# Side-chain changes in a minibinder against an NTF2 fold immunity protein

The target was an NTF2 fold immunity protein domain-containing protein from Gammaproteobacteria.

Target sequence: MKRLIPFVLGLFSLSQNASGMDTPESLVKSFQADYLSWNNHALKVDSAHASIKAMELAEESYKKLLSKYTLPGFKGEPIAYGSEPAHDPQKENIISSAINGDNAIVRTEFPKPYYSPIYEYHLVKAQGRWYLNQVYLVDDEGHYPGL

Starting binder sequence: SRFKMPYERFPQRPSPGAIEILEALANGEISPSEAAERLAELGYSRSAAKQMVLELIARMEEER

Co-folded model of the target and the binder:
Amino acid sequence: MKRLIPFVLGLFSLSQNASGMDTPESLVKSFQADYLSWNNHALKVDSAHASIKAMELAEESYKKLLSKYTLPGFKGEPIAYGSEPAHDPQKENIISSAINGDNAIVRTEFPKPYYSPIYEYHLVKAQGRWYLNQVYLVDDEGHYPGL
Amino acid sequence: SRFKMPYERFPQRPSPGAIEILEALANGEISPSEAAERLAELGYSRSAAKQMVLELIARMEEER
């Protein structure tokens, strides 16, 4: 008859609240998730009632999304939502990140059948917190702002 | 029946002007940079305008 008294070291729960914006990479993933939610809601409203009102509601909610992630006074690009969201935390892969003082750049690739966009997320640290300065679509000819 | 455009996966419902620009690009009537510039002038973000053009070009190259 064998007696084993298992010593259980792993019962400590690590269900800690992950800080979604402590690092450039975690901020980017948080933004991608919120952007996807914004896009899909705007698209659903537009599909049900295609109207100027649907676009105005999408613009209003996009301003709230931007206010969460950007410094006060940031002026965004015109909104762009559709059946293929520009950002998605499960499909858009971080391929590099670099921090230089209070600035950071996170690069992503979004695999698609014909063409896989490369994005550059430019971040600034202010008052101990990271913010987005801009998200660019990047190709061999330039950087195209999309926030 | 529902109106279907080859570009319905772009970020917004394309305006009639945006559809016309993309058709001109597909027909070789304007350059990619002209198309992107004209889309931005219609009110698309510069990222979205460029992406719409690049996506169309990539699809056309699959057809050759």
């Amino acid at each position: 008859m064998k007696r084993l008294i298992p010593f259980v070291l792993g019962l400590f729960s690590l269900s800690q609240n992950a800080s979604g914006m402590d690092t450039p990479e975690s901020l980017v993933k948080s933004f991608q998730a919120d952007y996807l939610s914004w896009n899909n809601h705007a698209l659903k409203v537009d599909s049900a009632h295609a109207s100027i009102k649907a676009m105005e509601l999408a613009e209003e909610s996009y301003k709230k999304l931007l206010s969460k992630y950007t410094l006060p006074g940031f002026k965004g690009e015109p909104i762009a939502y559709g059946s293929e969201p520009a950002h998605d935390p499960q499909k858009e892969n971080i391929i590099s990140s670099a921090i230089n003082g209070d600035n950071a750049i996170v690069r992503t690739e979004f695999p698609k059948p014909y063409y896989s966009p490369i994005y550059e997320y430019h971040l600034v640290k202010a008052q101990g917190r990271w913010y987005l300065n801009q998200v660019y679509l990047v190709d061999d000819e330039g950087h195209y702002p999309g926030l | 029946s529902r109106f279907k455009m080859p570009y319905e996966r772009f970020p917004q419902r394309p305006s009639p002007g945006a559809i016309e620009i993309l058709e001109a690009l597909a027909n070789g009537e304007i350059s990619p940079s002209e198309a992107a510039e004209r889309l931005a002038e219609l009110g698309y973000s510069r990222s979205a305008a460029k992406q719409m053009v690049l996506e169309l070009i990539a699809r056309m190259e699959e057809e050759r």

All structures and binding outcomes here were computational predictions, and none was measured.

## The two ends of helix 3

The first design changed Arg59 to Gly, late in the binder's third helix, and predicted affinity fell. The arginine had rested against target Tyr114, whereas the glycine variant could not be placed on the target with confidence. Glycine both removes a side chain and tends to loosen a helix, so either effect could have been responsible. The starting sequence remained the baseline.

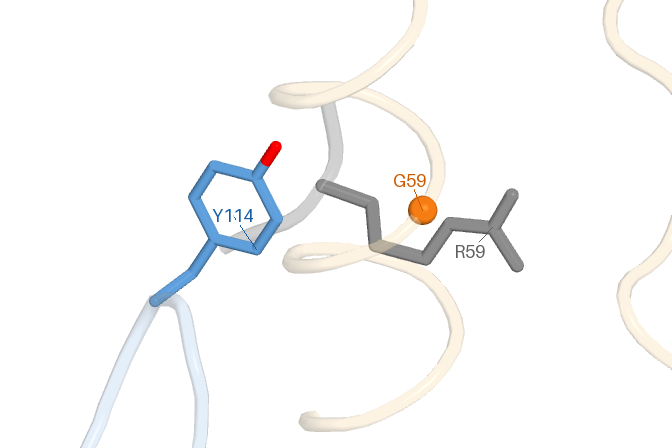
Arg59 to Gly beside target Tyr114, with the old side chain in gray, the new one in orange and the target in blue. Dashes in these pictures mark polar contacts in a single prediction; the text goes by what most predictions agree on, which may be fewer bonds.

Changing Lys50 to Ser and Glu62 to Ser, both in helix 3, was disfavored by the calculation. Lys50 had lain against target Leu137 and Tyr144 and formed salt bridges with target Asp139 and Glu141, while Glu62 had touched target Tyr114. No reliable binding mode emerged. Serine was probably too short to replace these contacts, though the cost could not be divided between the changes.

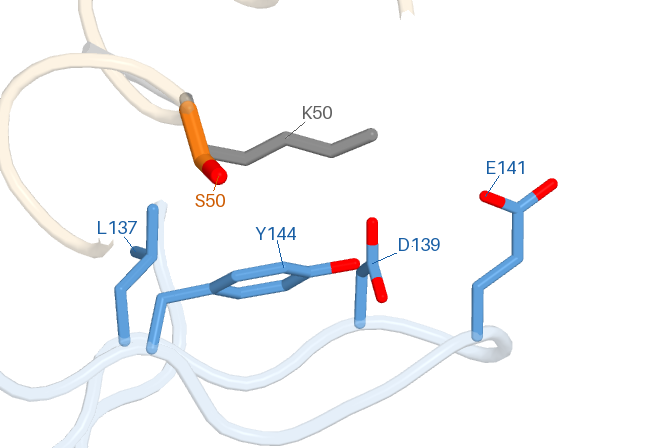
Lys50 to Ser, overlaid on the baseline pose, with target Leu137, Asp139, Glu141 and Tyr144.

With Arg59 to Phe, predicted affinity stayed about level. The ring found no steady partner, binder Ala58 lost its contact with target Tyr114, and binder Glu55 no longer sat near the like charge of target Glu84. The arginine's contact therefore looked dispensable, suggesting that glycine's problem had been its flexibility. The baseline kept Arg59.

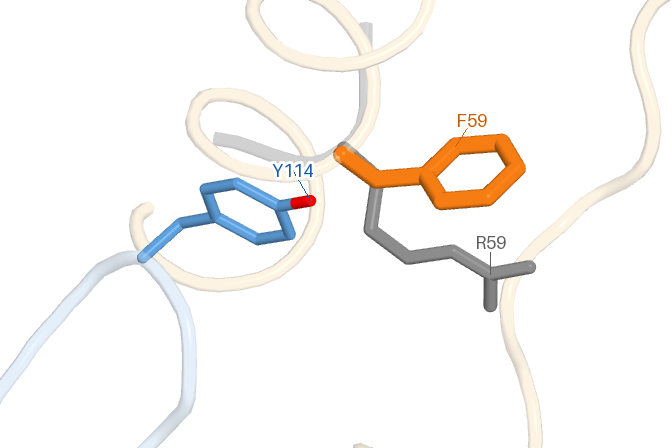
Arg59 to Phe, shown with target Tyr114.

At the start of helix 3, Arg46 to Leu was expected to reduce affinity. Arg46 had held target Glu77 through a salt bridge and a backbone hydrogen bond, and had leaned on target Pro145. With leucine, the binder's placement became uncertain. It may have given up the charge pairing without gaining a good fit in return.

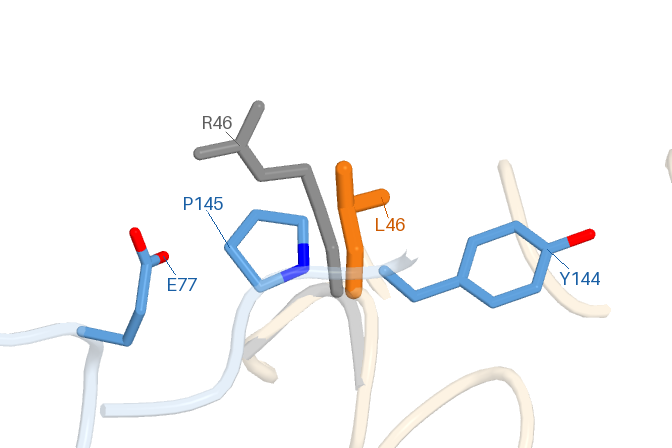
Arg46 to Leu near target Glu77, Tyr144 and Pro145.

At the same position, Arg46 to Pro was expected to enhance affinity, and it became the new baseline. Proline also gave up target Glu77, but it nestled against target Tyr144 and Pro145, while binder Pro11 gained a contact with target Met55. Proline is often comfortable in a helix's first turn. Since leucine had not helped, the benefit probably came from the ring's compact shape and fixed backbone more than from nonpolar character alone.

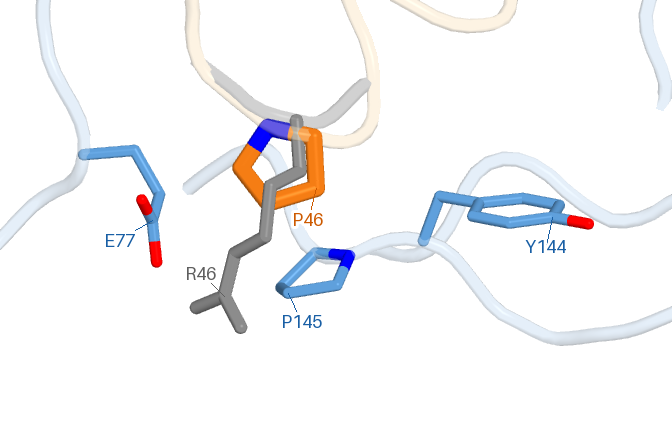
Arg46 to Pro near target Glu77, Tyr144 and Pro145.

## Helix 3 and the N-terminal loop

One turn along the helix, Lys50 to Leu was predicted to be very harmful. No dependable pose remained. Lysine had offered a hydrocarbon stem to target Leu137 and Tyr144 and a positive tip to target Asp139 and Glu141. Leucine could supply only hydrocarbon, which suggested that this acidic patch needed the charge.

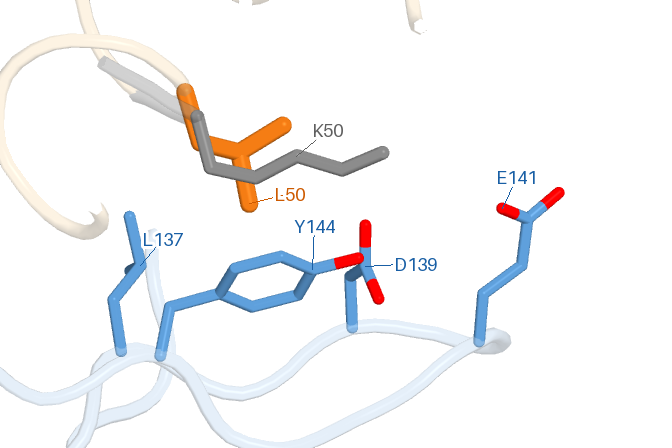
Lys50 to Leu among target Leu137, Asp139, Glu141 and Tyr144.

The next design combined Glu8 to Gln, in the binder's N-terminal loop, with Ser47 to Tyr in helix 3. Predicted affinity fell sharply. Both original residues had made backbone-to-backbone hydrogen bonds, Glu8 with target Gly82 and Ser83, and Ser47 with target Pro145. The variant had no convincing docked position. A bulky tyrosine may not have fitted where the backbones came so close, although neither change was tested alone.

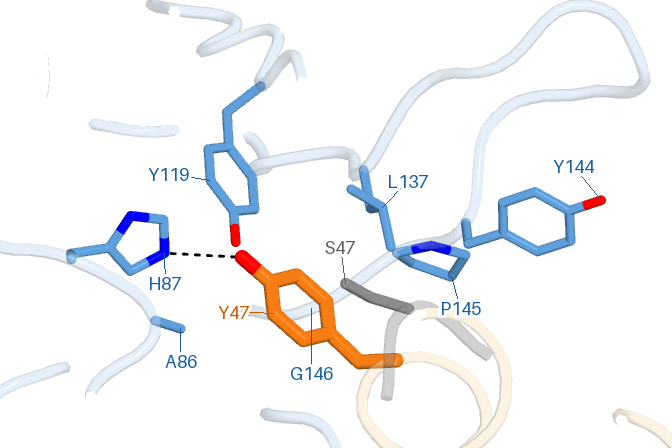
Ser47 to Tyr with surrounding target residues, including Tyr119, Leu137, Tyr144 and Pro145.

Ala58 to Ile together with Arg59 to Leu, late in helix 3, was strongly disfavored. Both old side chains had touched target Tyr114, and the new complex could not be modelled reliably. Because position 59 had tolerated phenylalanine, suspicion fell more on Ile58, whose branched side chain might have crowded a spot suited to alanine.

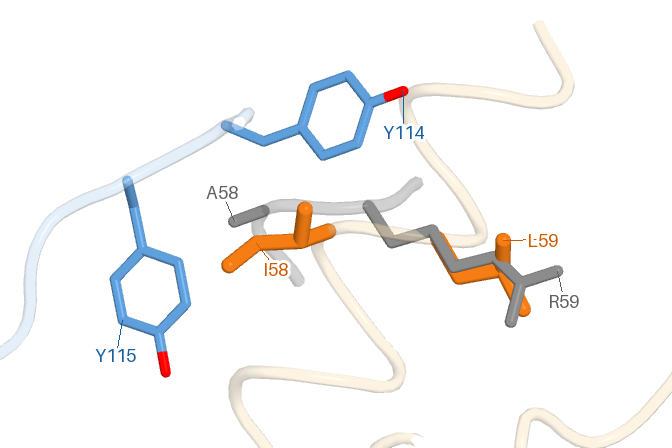
Ala58 to Ile and Arg59 to Leu beside target Tyr114 and Tyr115.

Pairing Arg9 to Met in the loop with Lys50 to Leu was expected to reduce affinity greatly. Arg9 had only skimmed the target stretch from Ala80 to Glu84, while replacing Lys50 again removed its salt bridges. The pose was once more unresolved. Leu50 had done similar damage alone, so the methionine was not needed to explain the result.

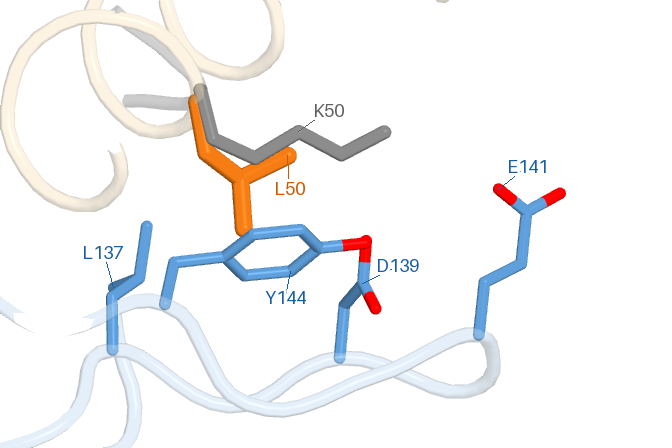
Lys50 to Leu, superimposed on the baseline pose, with target Leu137, Asp139, Glu141 and Tyr144.

In the loop, Glu8 to Tyr was predicted to be harmless but no help, and it was not kept. The backbone hydrogen bonds to target Gly82 and Ser83 disappeared, the tyrosine found no lasting contact, and binder Pro11 left target Met55. This tolerance at position 8 added to the suspicion that Tyr47 had been the problem in the earlier pair.

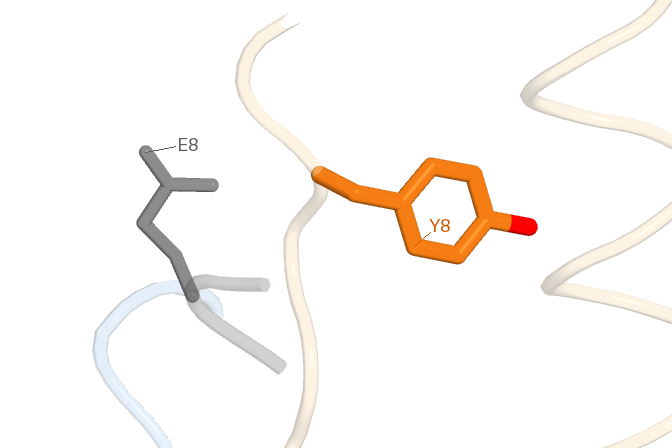
Glu8 to Tyr, with the old binder laid onto the new pose and no target residue near enough to draw.

Phe10 to Pro in the loop, combined with Gln51 to Val in helix 3, left predicted affinity about the same. Phe10 had merely grazed target Tyr81 and Gly82, and proline made no steady contact. Gln51 had touched target Pro117 and hydrogen-bonded to target Tyr119, whereas valine met target Leu137 instead. Binder Pro11 again lost target Met55. The new nonpolar contact may have offset the losses, and the baseline stood.

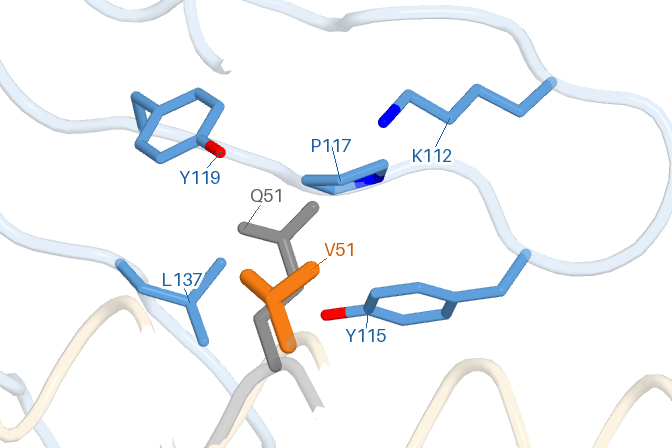
Gln51 to Val with target Lys112, Tyr115, Pro117, Tyr119 and Leu137.

Near the end of helix 3, Glu63 to Asp was neutral in the calculation and was not carried forward. Glutamate had only brushed target Tyr114, and the shorter aspartate had no consistent partner, as might be expected at the rim of an interface. The contact between binder Pro11 and target Met55 also vanished without evident cost.

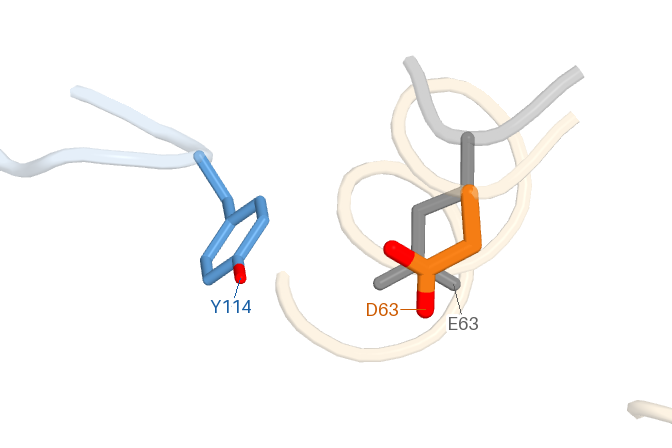
Glu63 to Asp, shown with target Tyr114.

## The first turns of helix 3

Changing Pro46 to Ile lowered predicted affinity steeply. Proline's fit against target Tyr144 and Pro145 gave way to an uncertain pose. Both leucine and isoleucine had now fared poorly here, strengthening the inference that the start of the helix benefited from proline's particular geometry.

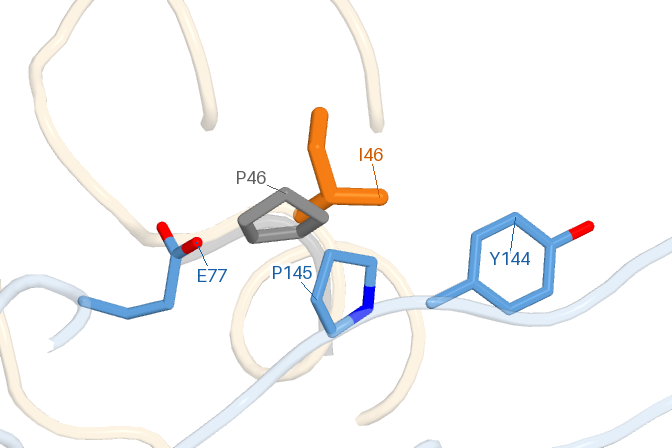
Pro46 to Ile, overlaid on the baseline pose, with target Glu77, Tyr144 and Pro145.

Changing Gln51 to Leu raised predicted affinity greatly, and this design became the baseline. Leucine surrendered the hydrogen bond to target Tyr119 but touched both target Pro117 and Leu137, where the shorter valine had reached only Leu137. Spanning these nonpolar side chains plausibly explained the gain.

Contacts also shifted elsewhere. Binder Glu8 gained a backbone hydrogen bond to target Ser83, Arg9 a salt bridge with target Glu84, and Gln12 a hydrogen bond to the backbone of target Ile79. Binder Pro11, Glu55 and Arg59 lost their packing against target Met55, Tyr115 and Tyr114, respectively.

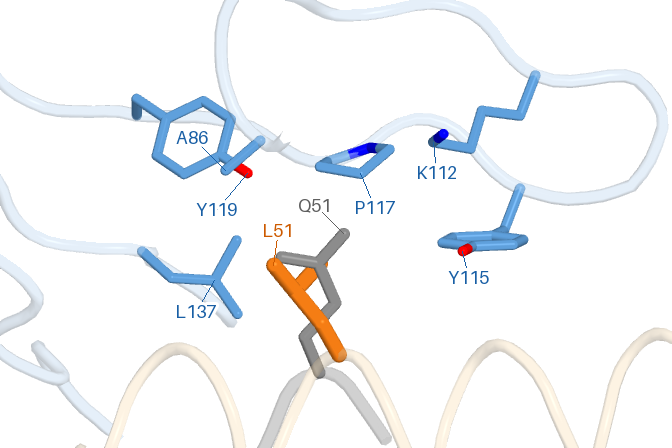
Gln51 to Leu with nearby target residues, including Pro117, Tyr119 and Leu137.

Tyr44 to Phe, in the loop before helix 3, came with Lys50 to Val, and the calculation strongly disfavored the pair. Position 44 went from a faint contact with target Pro78 to no steady one. Val50 still touched target Leu137 and Tyr144, but the salt bridge to target Asp139 was gone, as was binder Gln12's hydrogen bond to target Ile79. Although not isolated here, the valine fitted the idea that nonpolar contact alone was insufficient at position 50.

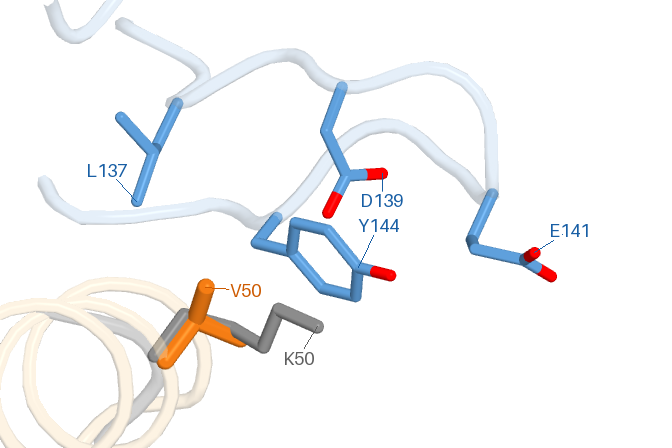
Lys50 to Val among target Leu137, Asp139, Glu141 and Tyr144.

## Along the target's Ile79 to Glu84 loop

Gln12 to Met in the binder's loop, together with Arg59 to Ile in helix 3, was predicted to be helpful, and both entered the baseline. Methionine lay along target Ile79, Ala80 and Tyr81 and preserved the backbone-to-backbone hydrogen bond with that tyrosine. Glutamine's side-chain hydrogen bonds and its contact with target Met55 were lost, and binder Arg9 let go of target Glu84. Position 59 had no steady contact before or after. Methionine's flexible, nonpolar fit was thus a plausible explanation, but neither change could be credited alone.

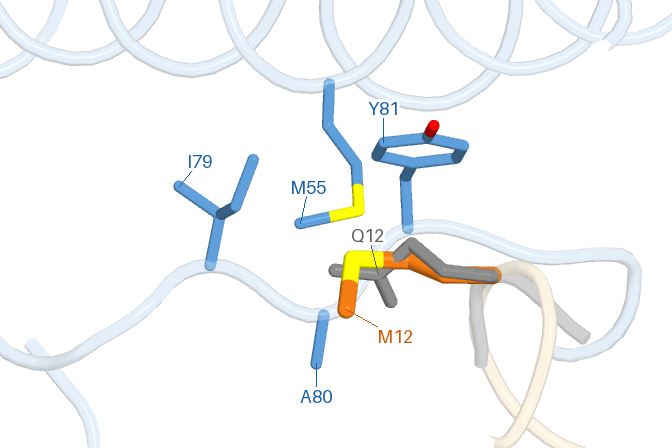
Gln12 to Met beside target Met55, Ile79, Ala80 and Tyr81.

In helix 3, Lys50 to Arg with Leu51 to Lys was predicted to be harmful. Arginine kept lysine's contacts and added a salt bridge to target Glu141. Lys51 abandoned target Pro117 and Leu137, hydrogen-bonded to the backbone of target Glu84 and sat near the positive charge of target Lys112. Elsewhere, binder Arg9 regained target Glu84, Ser33 hydrogen-bonded to target Glu141, and Glu61 lost target Tyr114. Lost packing and repulsion at position 51 probably outweighed the added polar contacts, though arginine's own effect stayed unknown.

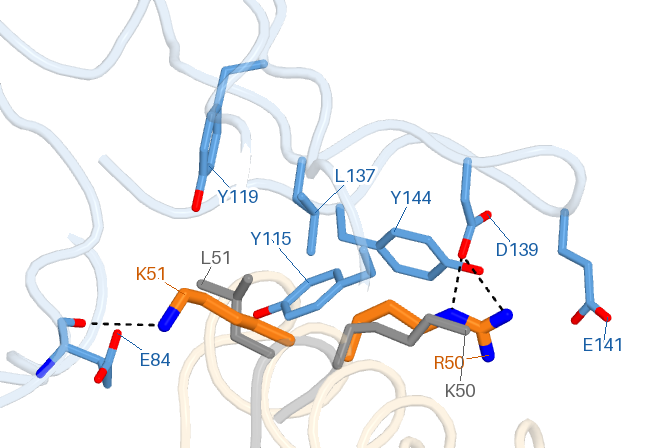
Lys50 to Arg and Leu51 to Lys with target residues including Glu84, Leu137, Asp139 and Glu141.

Midway along helix 3, Glu55 to Leu was expected to reduce affinity. Glutamate had sat near the like charge of target Glu84 but had also hydrogen-bonded to target Tyr115. Leucine rested against target Glu84 and binder Arg9 recovered its salt bridge there, while binder Glu61 lost target Tyr114. Relieving the repulsion apparently did not repay the lost tyrosine contacts, and Glu55 stayed.

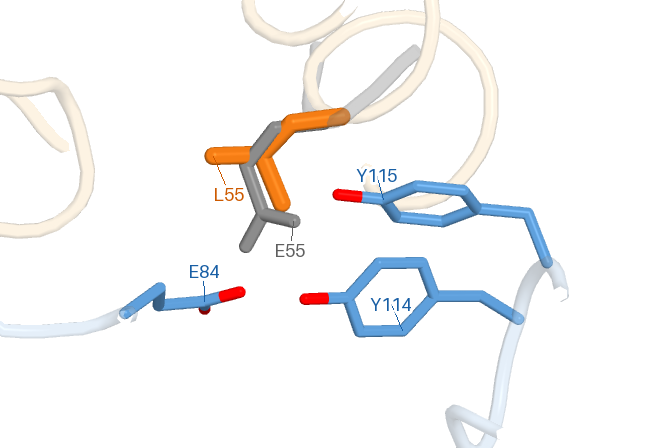
Glu55 to Leu near target Glu84, Tyr114 and Tyr115.

## The whole interface

The best design carried Gln12 to Met, Arg46 to Pro, Gln51 to Leu and Arg59 to Ile. The calculation favored it strongly over the start, and its interface was predicted with confidence.

Final binder sequence: SRFKMPYERFPMRPSPGAIEILEALANGEISPSEAAERLAELGYSPSAAKLMVLELIAIMEEER

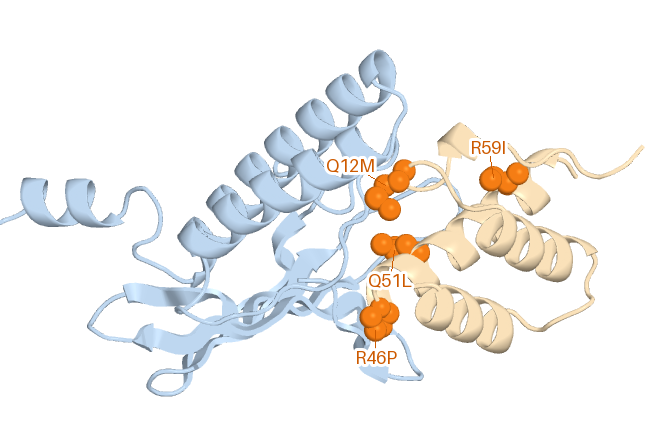
The final complex, with the target in pale blue, the binder in pale orange and the side chains that differ from the start as orange spheres.

Against this target, the predictions favored a binder anchored by the first turns of helix 3. They preferred proline at position 46 against target Tyr144 and Pro145, followed by a small Ser47 whose backbone bonded to the target's. Position 50 did best with a long, positive side chain reaching target Asp139, and position 51 with a leucine spanning target Pro117 and Leu137.

Around that anchor, the favored design laid Met12 along target Ile79 to Tyr81, kept Glu55's hydrogen bond to target Tyr115, and held a small Ala58 against target Tyr114 and Tyr115. Binder Arg13 paired with target Asp46 and Leu54 touched target Tyr115, but neither was varied. Positions 8, 10, 59 and 63 appeared more forgiving.

The predictions argued against removing the charge at position 50, putting branched nonpolar residues at 46, or using leucine at 55 or glycine at 59. On the weaker evidence of paired changes, they also discouraged lysine at 51 and extra bulk at 47 or 58.